A glutamate on a helix of the target, a STAS domain-containing protein from Planctomycetaceae, marks this binding site, which also offers several aspartates and a patch rich in leucine and isoleucine. The binder is an antibody Fv. All structures and outcomes here are model predictions, and experiments might show otherwise.

Target: MYSCNKQGAISIIEGTDALALDYLEEIGGLFDECLNSGQPKIVFSFKNTPLVDSAGLEWLLDALEKCLISGGNLKLAAPNPLCEDILRITGFLSRFEVYPDTLSAVGSYTR

Starting binder: VH: EVQLQQSGAELVRAGSSVKMSCKASGYTSTNSYFNWVKQRPGQGLEWIGYISPSTGKAKYNEKFKGKTTLTVDKSSSTAYMQLRSLTSEDSAVYFCARVTSFEIIDPENYWGQGTTLTVSS VL: DIQMTQTTSSLSASLGDRVTISCRASQDVLSFVNWYQQKPDGTVSLLIYYSSFLHSGVPSRFSGSGSGTDYSLTISNLEQEDIATYFCQQFRRGTLTFGGGTKLEIK

Modelled complex:
Amino acid sequence: MYSCNKQGAISIIEGTDALALDYLEEIGGLFDECLNSGQPKIVFSFKNTPLVDSAGLEWLLDALEKCLISGGNLKLAAPNPLCEDILRITGFLSRFEVYPDTLSAVGSYTR
Amino acid sequence: EVQLQQSGAELVRAGSSVKMSCKASGYTSTNSYFNWVKQRPGQGLEWIGYISPSTGKAKYNEKFKGKTTLTVDKSSSTAYMQLRSLTSEDSAVYFCARVTSFEIIDPENYWGQGTTLTVSS
Amino acid sequence: DIQMTQTTSSLSASLGDRVTISCRASQDVLSFVNWYQQKPDGTVSLLIYYSSFLHSGVPSRFSGSGSGTDYSLTISNLEQEDIATYFCQQFRRGTLTFGGGTKLEIK
Repeated sequence: MYSCNKQGAISIIEGTDALALDYLEEIGGLFDECLNSGQPKIVFSFKNTPLVDSAGLEWLLDALEKCLISGGNLKLAAPNPLCEDILRITGFLSRFEVYPDTLSAVGSYTR
Repeated sequence: EVQLQQSGAELVRAGSSVKMSCKASGYTSTNSYFNWVKQRPGQGLEWIGYISPSTGKAKYNEKFKGKTTLTVDKSSSTAYMQLRSLTSEDSAVYFCARVTSFEIIDPENYWGQGTTLTVSS
Repeated sequence: DIQMTQTTSSLSASLGDRVTISCRASQDVLSFVNWYQQKPDGTVSLLIYYSSFLHSGVPSRFSGSGSGTDYSLTISNLEQEDIATYFCQQFRRGTLTFGGGTKLEIK
């Protein structure tokens, strides 16, 4: 289950299911709503996300590109140790701004 | 320890259908997939498709759409593959496997023993 | 669809040799590549995941490398048990595609 919540002008996508193939349709739908609202300041929070697979990583790249084209960004927050290792091994830590918690990621948009 | 036990060898006539099974023991992951792989004699491995036991969603190699139907029974941890309109080209060993299910780190490496299908004319 | 090509279908080498098996993808697969070994009895097992990492229990004489479209499996100091067919496999965009396989024989 995923949801999108707002904190000011910033959209926060988070859920308890893996960032993985089976859930990408749901996550993509939420993300598209954030883009359609004209709010490309987006945080994907891994706070309760247990893992990320290759399809999830590819979705993040596509989503980041969409945000950047619209003059915004997609920032990542709160990966657990496994997700952080996956992001590091795949080189994704260098492609995204990654924060240890959701508040830090949100705050980064207001600095 | 996870084991994948596949159903026994099948000898069937061309034009008929067959349904084979793959039962996982010690396996309860919600994000794991049952993959099916075809291997004709003396040939390589060919991915047929996978099915998610948690969602029941299947994805097929385009070559096998129309030929195959994948289903899963969550309560018994058993995946099924039905092949229809059998021809001699369907004679092969069919593996079920839980490997490379899009996991980056520490992917599962479990293969069933294979089910041999022989299609007679 | 992404195609995986192993141009060498079979090769023969001596015990102790170093062998490299190549695999080329039809498009960038982001190192989402695994390598499998199939023994003569038909048993299939994972050797290398994510292009270059050894699966648990795999001897260190196996190594993988590559990026983009070009990937390879190297076996150093060949042993008798390495008689097998080796397959690369990509897993990008929710699909899986195997290479045609490279059969290794030891003289």

Numbering runs sequentially along each chain, and binder residues are marked heavy or light. At the start, light R92 and R93 pair with that glutamate, target E58. Heavy Y33, S52 and T55 hydrogen-bond to target D22, while heavy I104 and I105 cover the hydrophobic patch around target I86.

Is the variant heavy T55→K + heavy E103→L + light S52→K expected to keep, gain or lose binding? It is likely to gain, and becomes the running best. Heavy K55 gives up the threonine's hydrogen bond but lies against target D22 and Y23. Heavy L103 reaches target L51 and D53, where the glutamate had no lasting contact, and light K52 stays off the interface. A more positive binder plausibly suits this acidic site, though no single mutation can be credited.

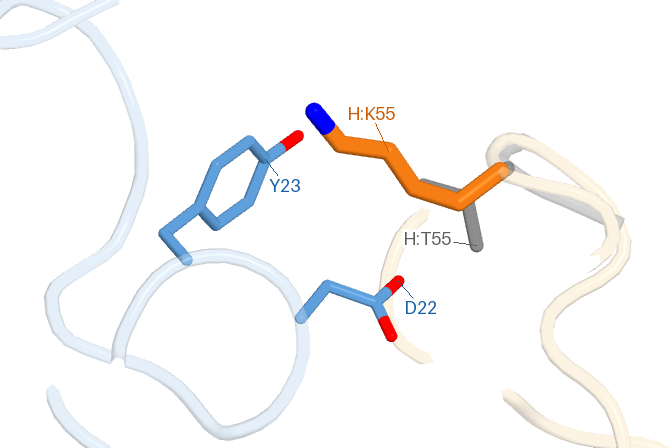
Heavy T55→K beside target D22 and Y23, with the old side chain gray, the new one orange and target residues blue. Here and below, any dashes link polar atoms that lie close in one sampled model; the text follows the consensus of the predictions, so the two can differ.

Does heavy T28→I + heavy K57→L + heavy T100→N make the binder less effective? No, it is predicted to be more effective, and all three are carried forward. Heavy K57 loses its salt bridge to target E25, and none of the new side chains steadily touches the target, so the contacts do not explain the gain.

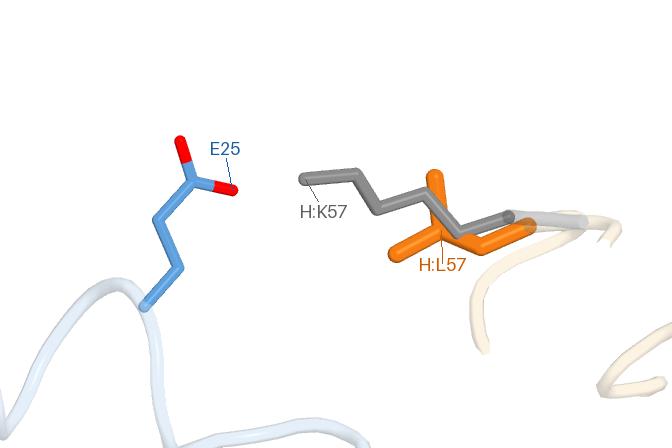
Heavy K57→L near target E25.

Does heavy E108→V + light S51→A + light H55→Q hurt binding? No, modelled binding is essentially unchanged, and the running best stays. These positions have no lasting target contact before or after. Elsewhere, heavy I105 trades target L82 for I89.

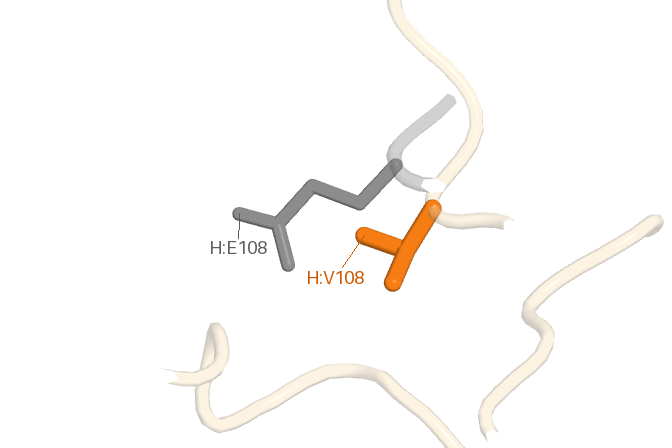
Heavy E108→V, with no target residue near enough to draw.

Does heavy F102→Y + light R92→L + light R93→G leave binding unchanged? No, predicted binding falls steeply. Heavy F102 had rested on target L21 and D53, and the light arginines had formed salt bridges to target E58, with light R93 also reaching target D62. The variant cannot be placed reliably. Losing those charge pairs is a plausible cause, though the added hydroxyl may contribute.

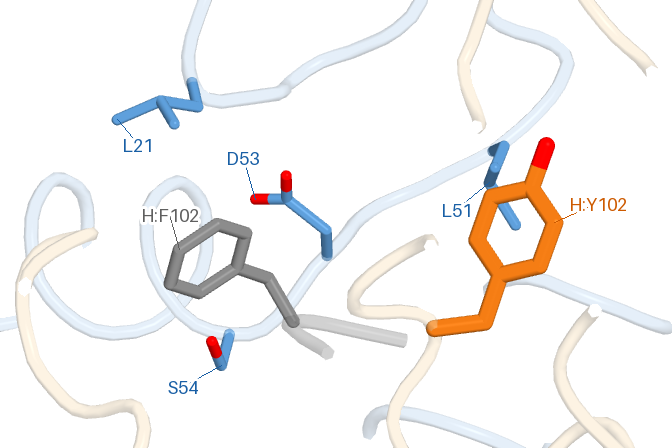
Heavy F102→Y laid onto the earlier pose, near target L21, L51, D53 and S54.

Does heavy S54→K + light S51→A favour binding or disfavour it? Neither, the predictions suggest, so the pair is not kept. Heavy S54 only grazes target D22, whereas the lysine hydrogen-bonds to target Y23, and light A51 makes no steady contact. The new bond may merely repay the cost of restraining a flexible side chain.

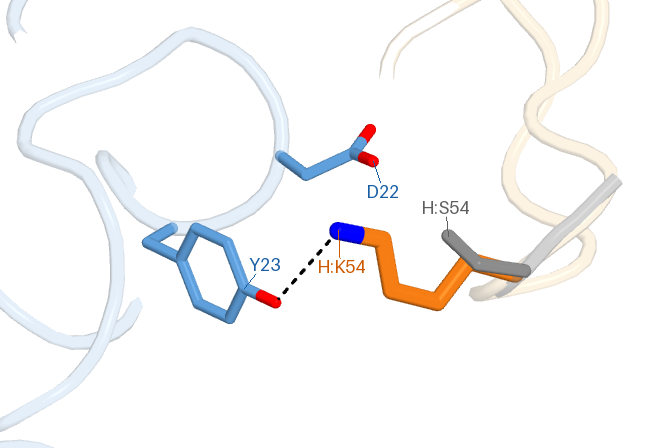
Heavy S54→K beside target D22 and Y23.

What does heavy S52→N + light F32→Q mean for target engagement? Much weaker engagement is predicted. Heavy N52 retains a hydrogen bond to target D22, and light Q32 replaces the ring's packing against target E58 with a hydrogen bond. However, heavy K55 leaves target D22, light Y50 leaves target I89, and light R93 loses its backbone hydrogen bond to target E58. Polar partners apparently cannot make up for a disturbed fit.

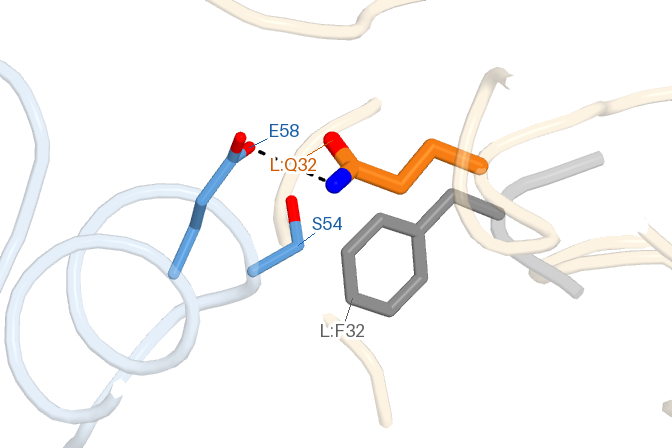
Light F32→Q beside target S54 and E58.

Should heavy S52→R + light F91→L be expected to keep, gain or lose binding? It is likely to lose a great deal. Heavy R52 turns the serine's hydrogen bond with target D22 into a salt bridge, but heavy K55 loses contact there. Light L91 only brushes target S54, which the ring had covered. Arginine may crowd this spot despite its suitable charge.

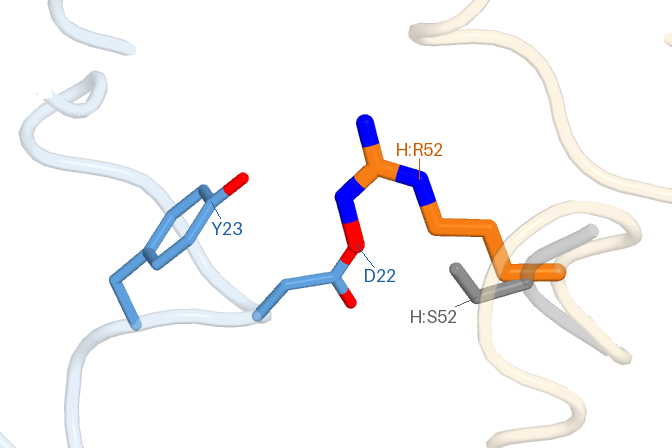
Heavy S52→R beside target D22 and Y23.

Does heavy S52→H + light Y50→K + light F91→Y render the binder less effective? Yes, it is predicted to be far less effective. The original residues had met target D22, the I89 and T90 pair, and S54, respectively. With no trustworthy structure for the variant, crowding at the aspartate and a charge on the hydrophobic patch remain only possible explanations.

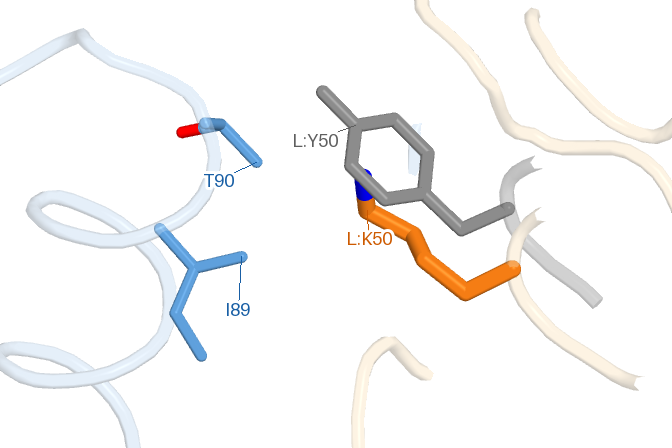
Light Y50→K near target I89 and T90.

Does heavy F102→W + light Y50→N hurt binding? Yes, it hurts computed binding. Heavy W102 preserves the packing with target L21 and D53 and the backbone hydrogen bonds to target S54. Light N50 scarcely reaches target I89 and T90, which the tyrosine had covered. That lost cover is the likelier cause, although neither mutation is tested alone.

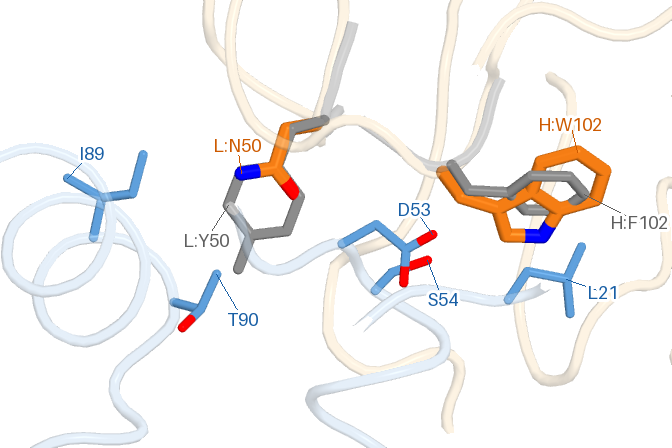
Heavy F102→W + light Y50→N with target L21, D53, S54, I89 and T90.

Does heavy I104→D + light L30→F + light F91→M leave binding as it is? No, predicted binding goes down. Heavy D104 abandons target S54, I86 and T90 for L82. Light F30 adds contact with target L61, and light M91 swaps packing for a backbone hydrogen bond at target S54. The binder shifts, breaking the bond from heavy S52 to target D22. A carboxylate probably sits poorly on the hydrophobic patch.

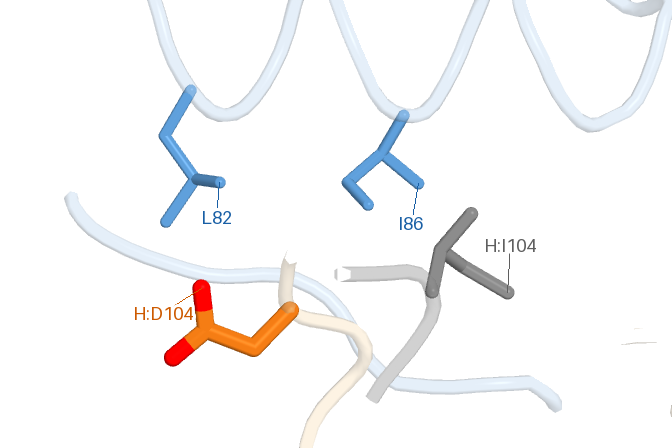
Heavy I104→D near target L82 and I86, with the old binder laid onto the new pose.

Does heavy F102→L + heavy N109→T favour binding or disfavour it? It favours predicted binding, and this variant becomes the running best. Like the phenylalanine, heavy L102 rests on target L21 and D53 and makes backbone hydrogen bonds to target S54, so a ring seems unnecessary. Heavy position 109 remains out of steady contact. These unchanged contacts leave the gain unexplained.

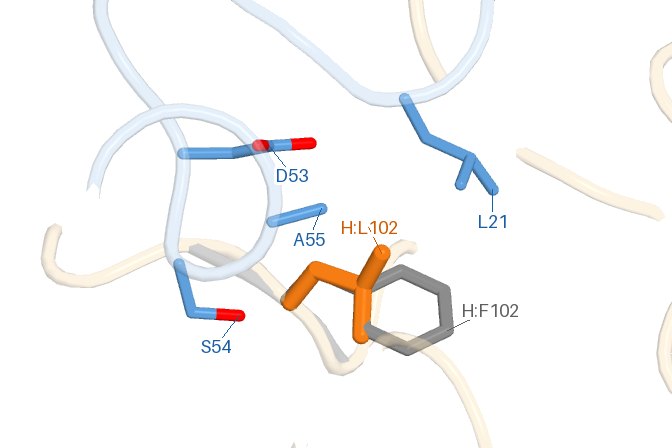
Heavy F102→L among target L21, D53, S54 and A55.

What follows for target engagement from heavy S54→R + heavy I104→T + light F32→T? Engagement is expected to be much weaker. No dependable pose emerges. Heavy I104 had covered target I86 and T90, and light F32 target S54 and E58, so the threonines probably remove useful nonpolar surface. Heavy position 54, which only skimmed target D22 and accepted lysine earlier, is less suspect.

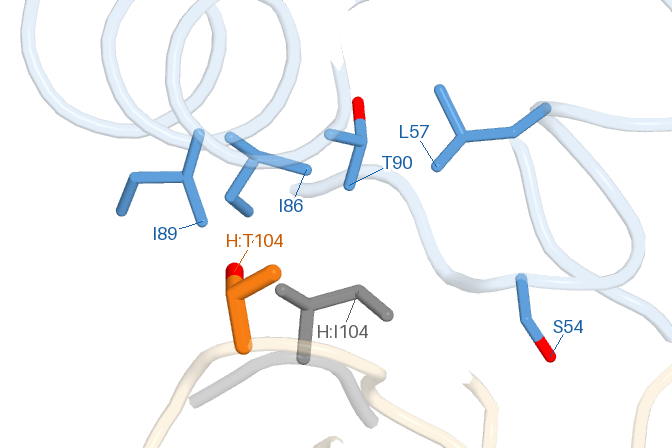
Heavy I104→T laid onto the earlier pose, near target S54, L57, I86, I89 and T90.

Is heavy I104→A + light F32→H + light Y50→F likely to keep, gain or lose binding? A large loss is expected. Heavy A104 keeps target I86 but loses T90, and light H32 exchanges the phenylalanine's packing for a hydrogen bond to target S54. Light F50 still covers target I89 and T90. The binder moves and heavy Y33 leaves target L21 and D22, suggesting that the lost packing had helped to orient it.

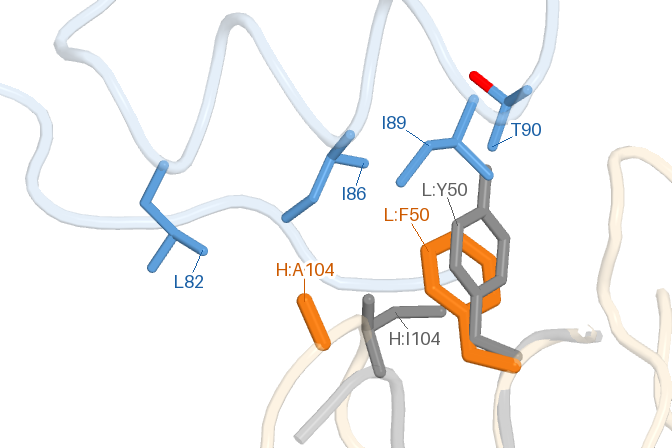
Heavy I104→A + light Y50→F near target L82, I86, I89 and T90, with the old binder laid onto the new pose.

Does heavy L102→I + light R93→Q make the binder less effective? Yes, far less effective in the model. Heavy I102 moves from target L21 and D53 to L51 and loses the backbone bonds to target S54, perhaps because it branches close to the main chain. Light Q93 keeps its backbone bond to target E58 but forfeits the salt bridges to target E58 and D62. Either loss could matter.

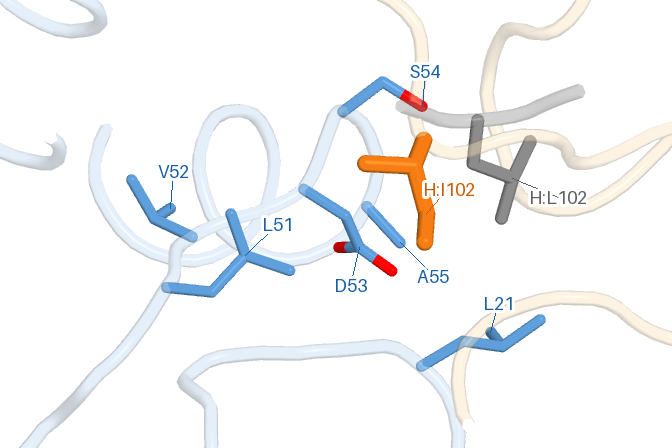
Heavy L102→I among target L21, L51, D53 and S54.

Does heavy S54→A + heavy L102→V + heavy L103→F hurt binding? Yes, modelled binding suffers. Heavy V102 touches target L51 and D53 but loses target L21 and the backbone bonds to target S54. Valine shares isoleucine's β-branch, which supports the branching explanation. Heavy F103 loses the leucine's faint contacts, while heavy A54 still grazes target D22.

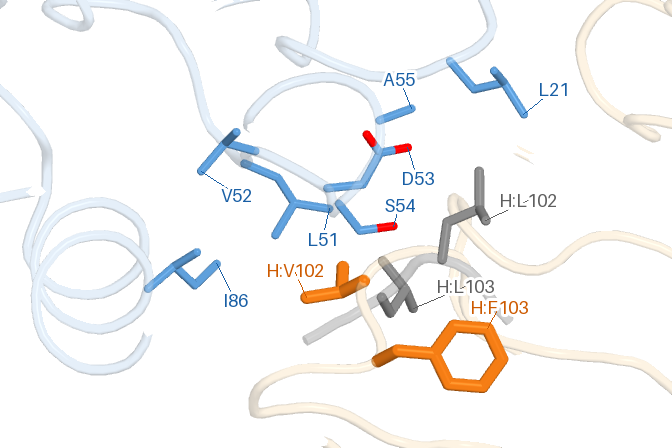
Heavy L102→V + heavy L103→F near target L21, L51, D53, S54 and I86.

Does heavy S52→Y + heavy I105→W + light F53→Y leave binding unchanged? No, computed binding drops sharply. Heavy Y52 loses the bond to target D22, heavy W105 moves from target L82 and I86 to D85, and light Y53 stays on target I89. The binder shifts, taking heavy Y33 off target L21 and D22. The larger heavy-chain rings may simply not fit.

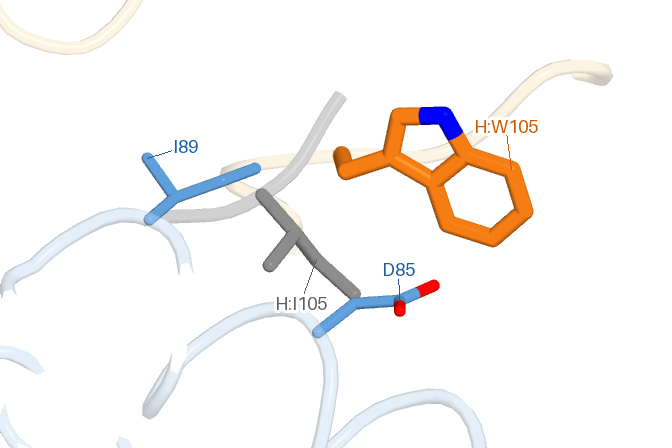
Heavy I105→W near target D85 and I89, with the old binder laid onto the new pose.

The best design overall carries heavy T28→I + T55→K + K57→L + T100→N + F102→L + E103→L + N109→T, along with light S52→K. It is predicted to bind far better than the start, with a confidently modelled interface.

Final binder: VH: EVQLQQSGAELVRAGSSVKMSCKASGYISTNSYFNWVKQRPGQGLEWIGYISPSKGLAKYNEKFKGKTTLTVDKSSSTAYMQLRSLTSEDSAVYFCARVNSLLIIDPETYWGQGTTLTVSS VL: DIQMTQTTSSLSASLGDRVTISCRASQDVLSFVNWYQQKPDGTVSLLIYYSKFLHSGVPSRFSGSGSGTDYSLTISNLEQEDIATYFCQQFRRGTLTFGGGTKLEIK

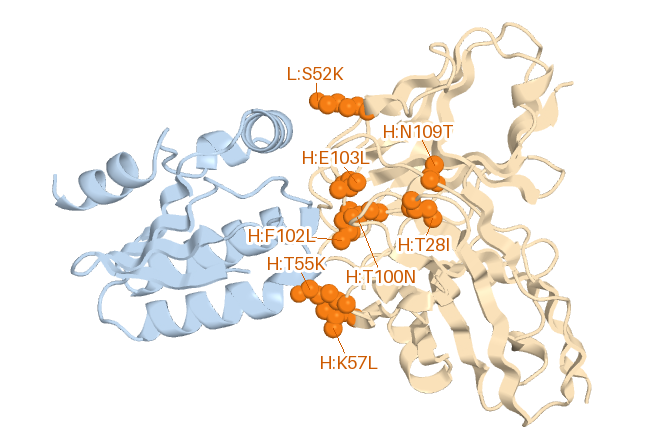
The whole final complex, with the target pale blue, the binder pale orange and side chains that differ from the start as orange spheres.

Since mutations always come in groups here, preferences at single positions are inferences. Around target L21 and D22, the predictions favour heavy Y33, a small hydrogen-bonding serine at heavy 52 and lysine at heavy 55. At heavy 102 they favour leucine, with its backbone bonded to target S54. The hydrophobic patch suits isoleucines at heavy 104 and 105 and aromatic rings at light 50 and 53. Phenylalanines at light 32 and 91 cover target S54, while arginines at light 92 and 93 complement the acidic pair of target E58 and D62. The predictions argue against enlarging heavy 52, β-branching at heavy 102, small or polar replacements for heavy I104 and light F32, and removing the light Y50 ring or the light arginines.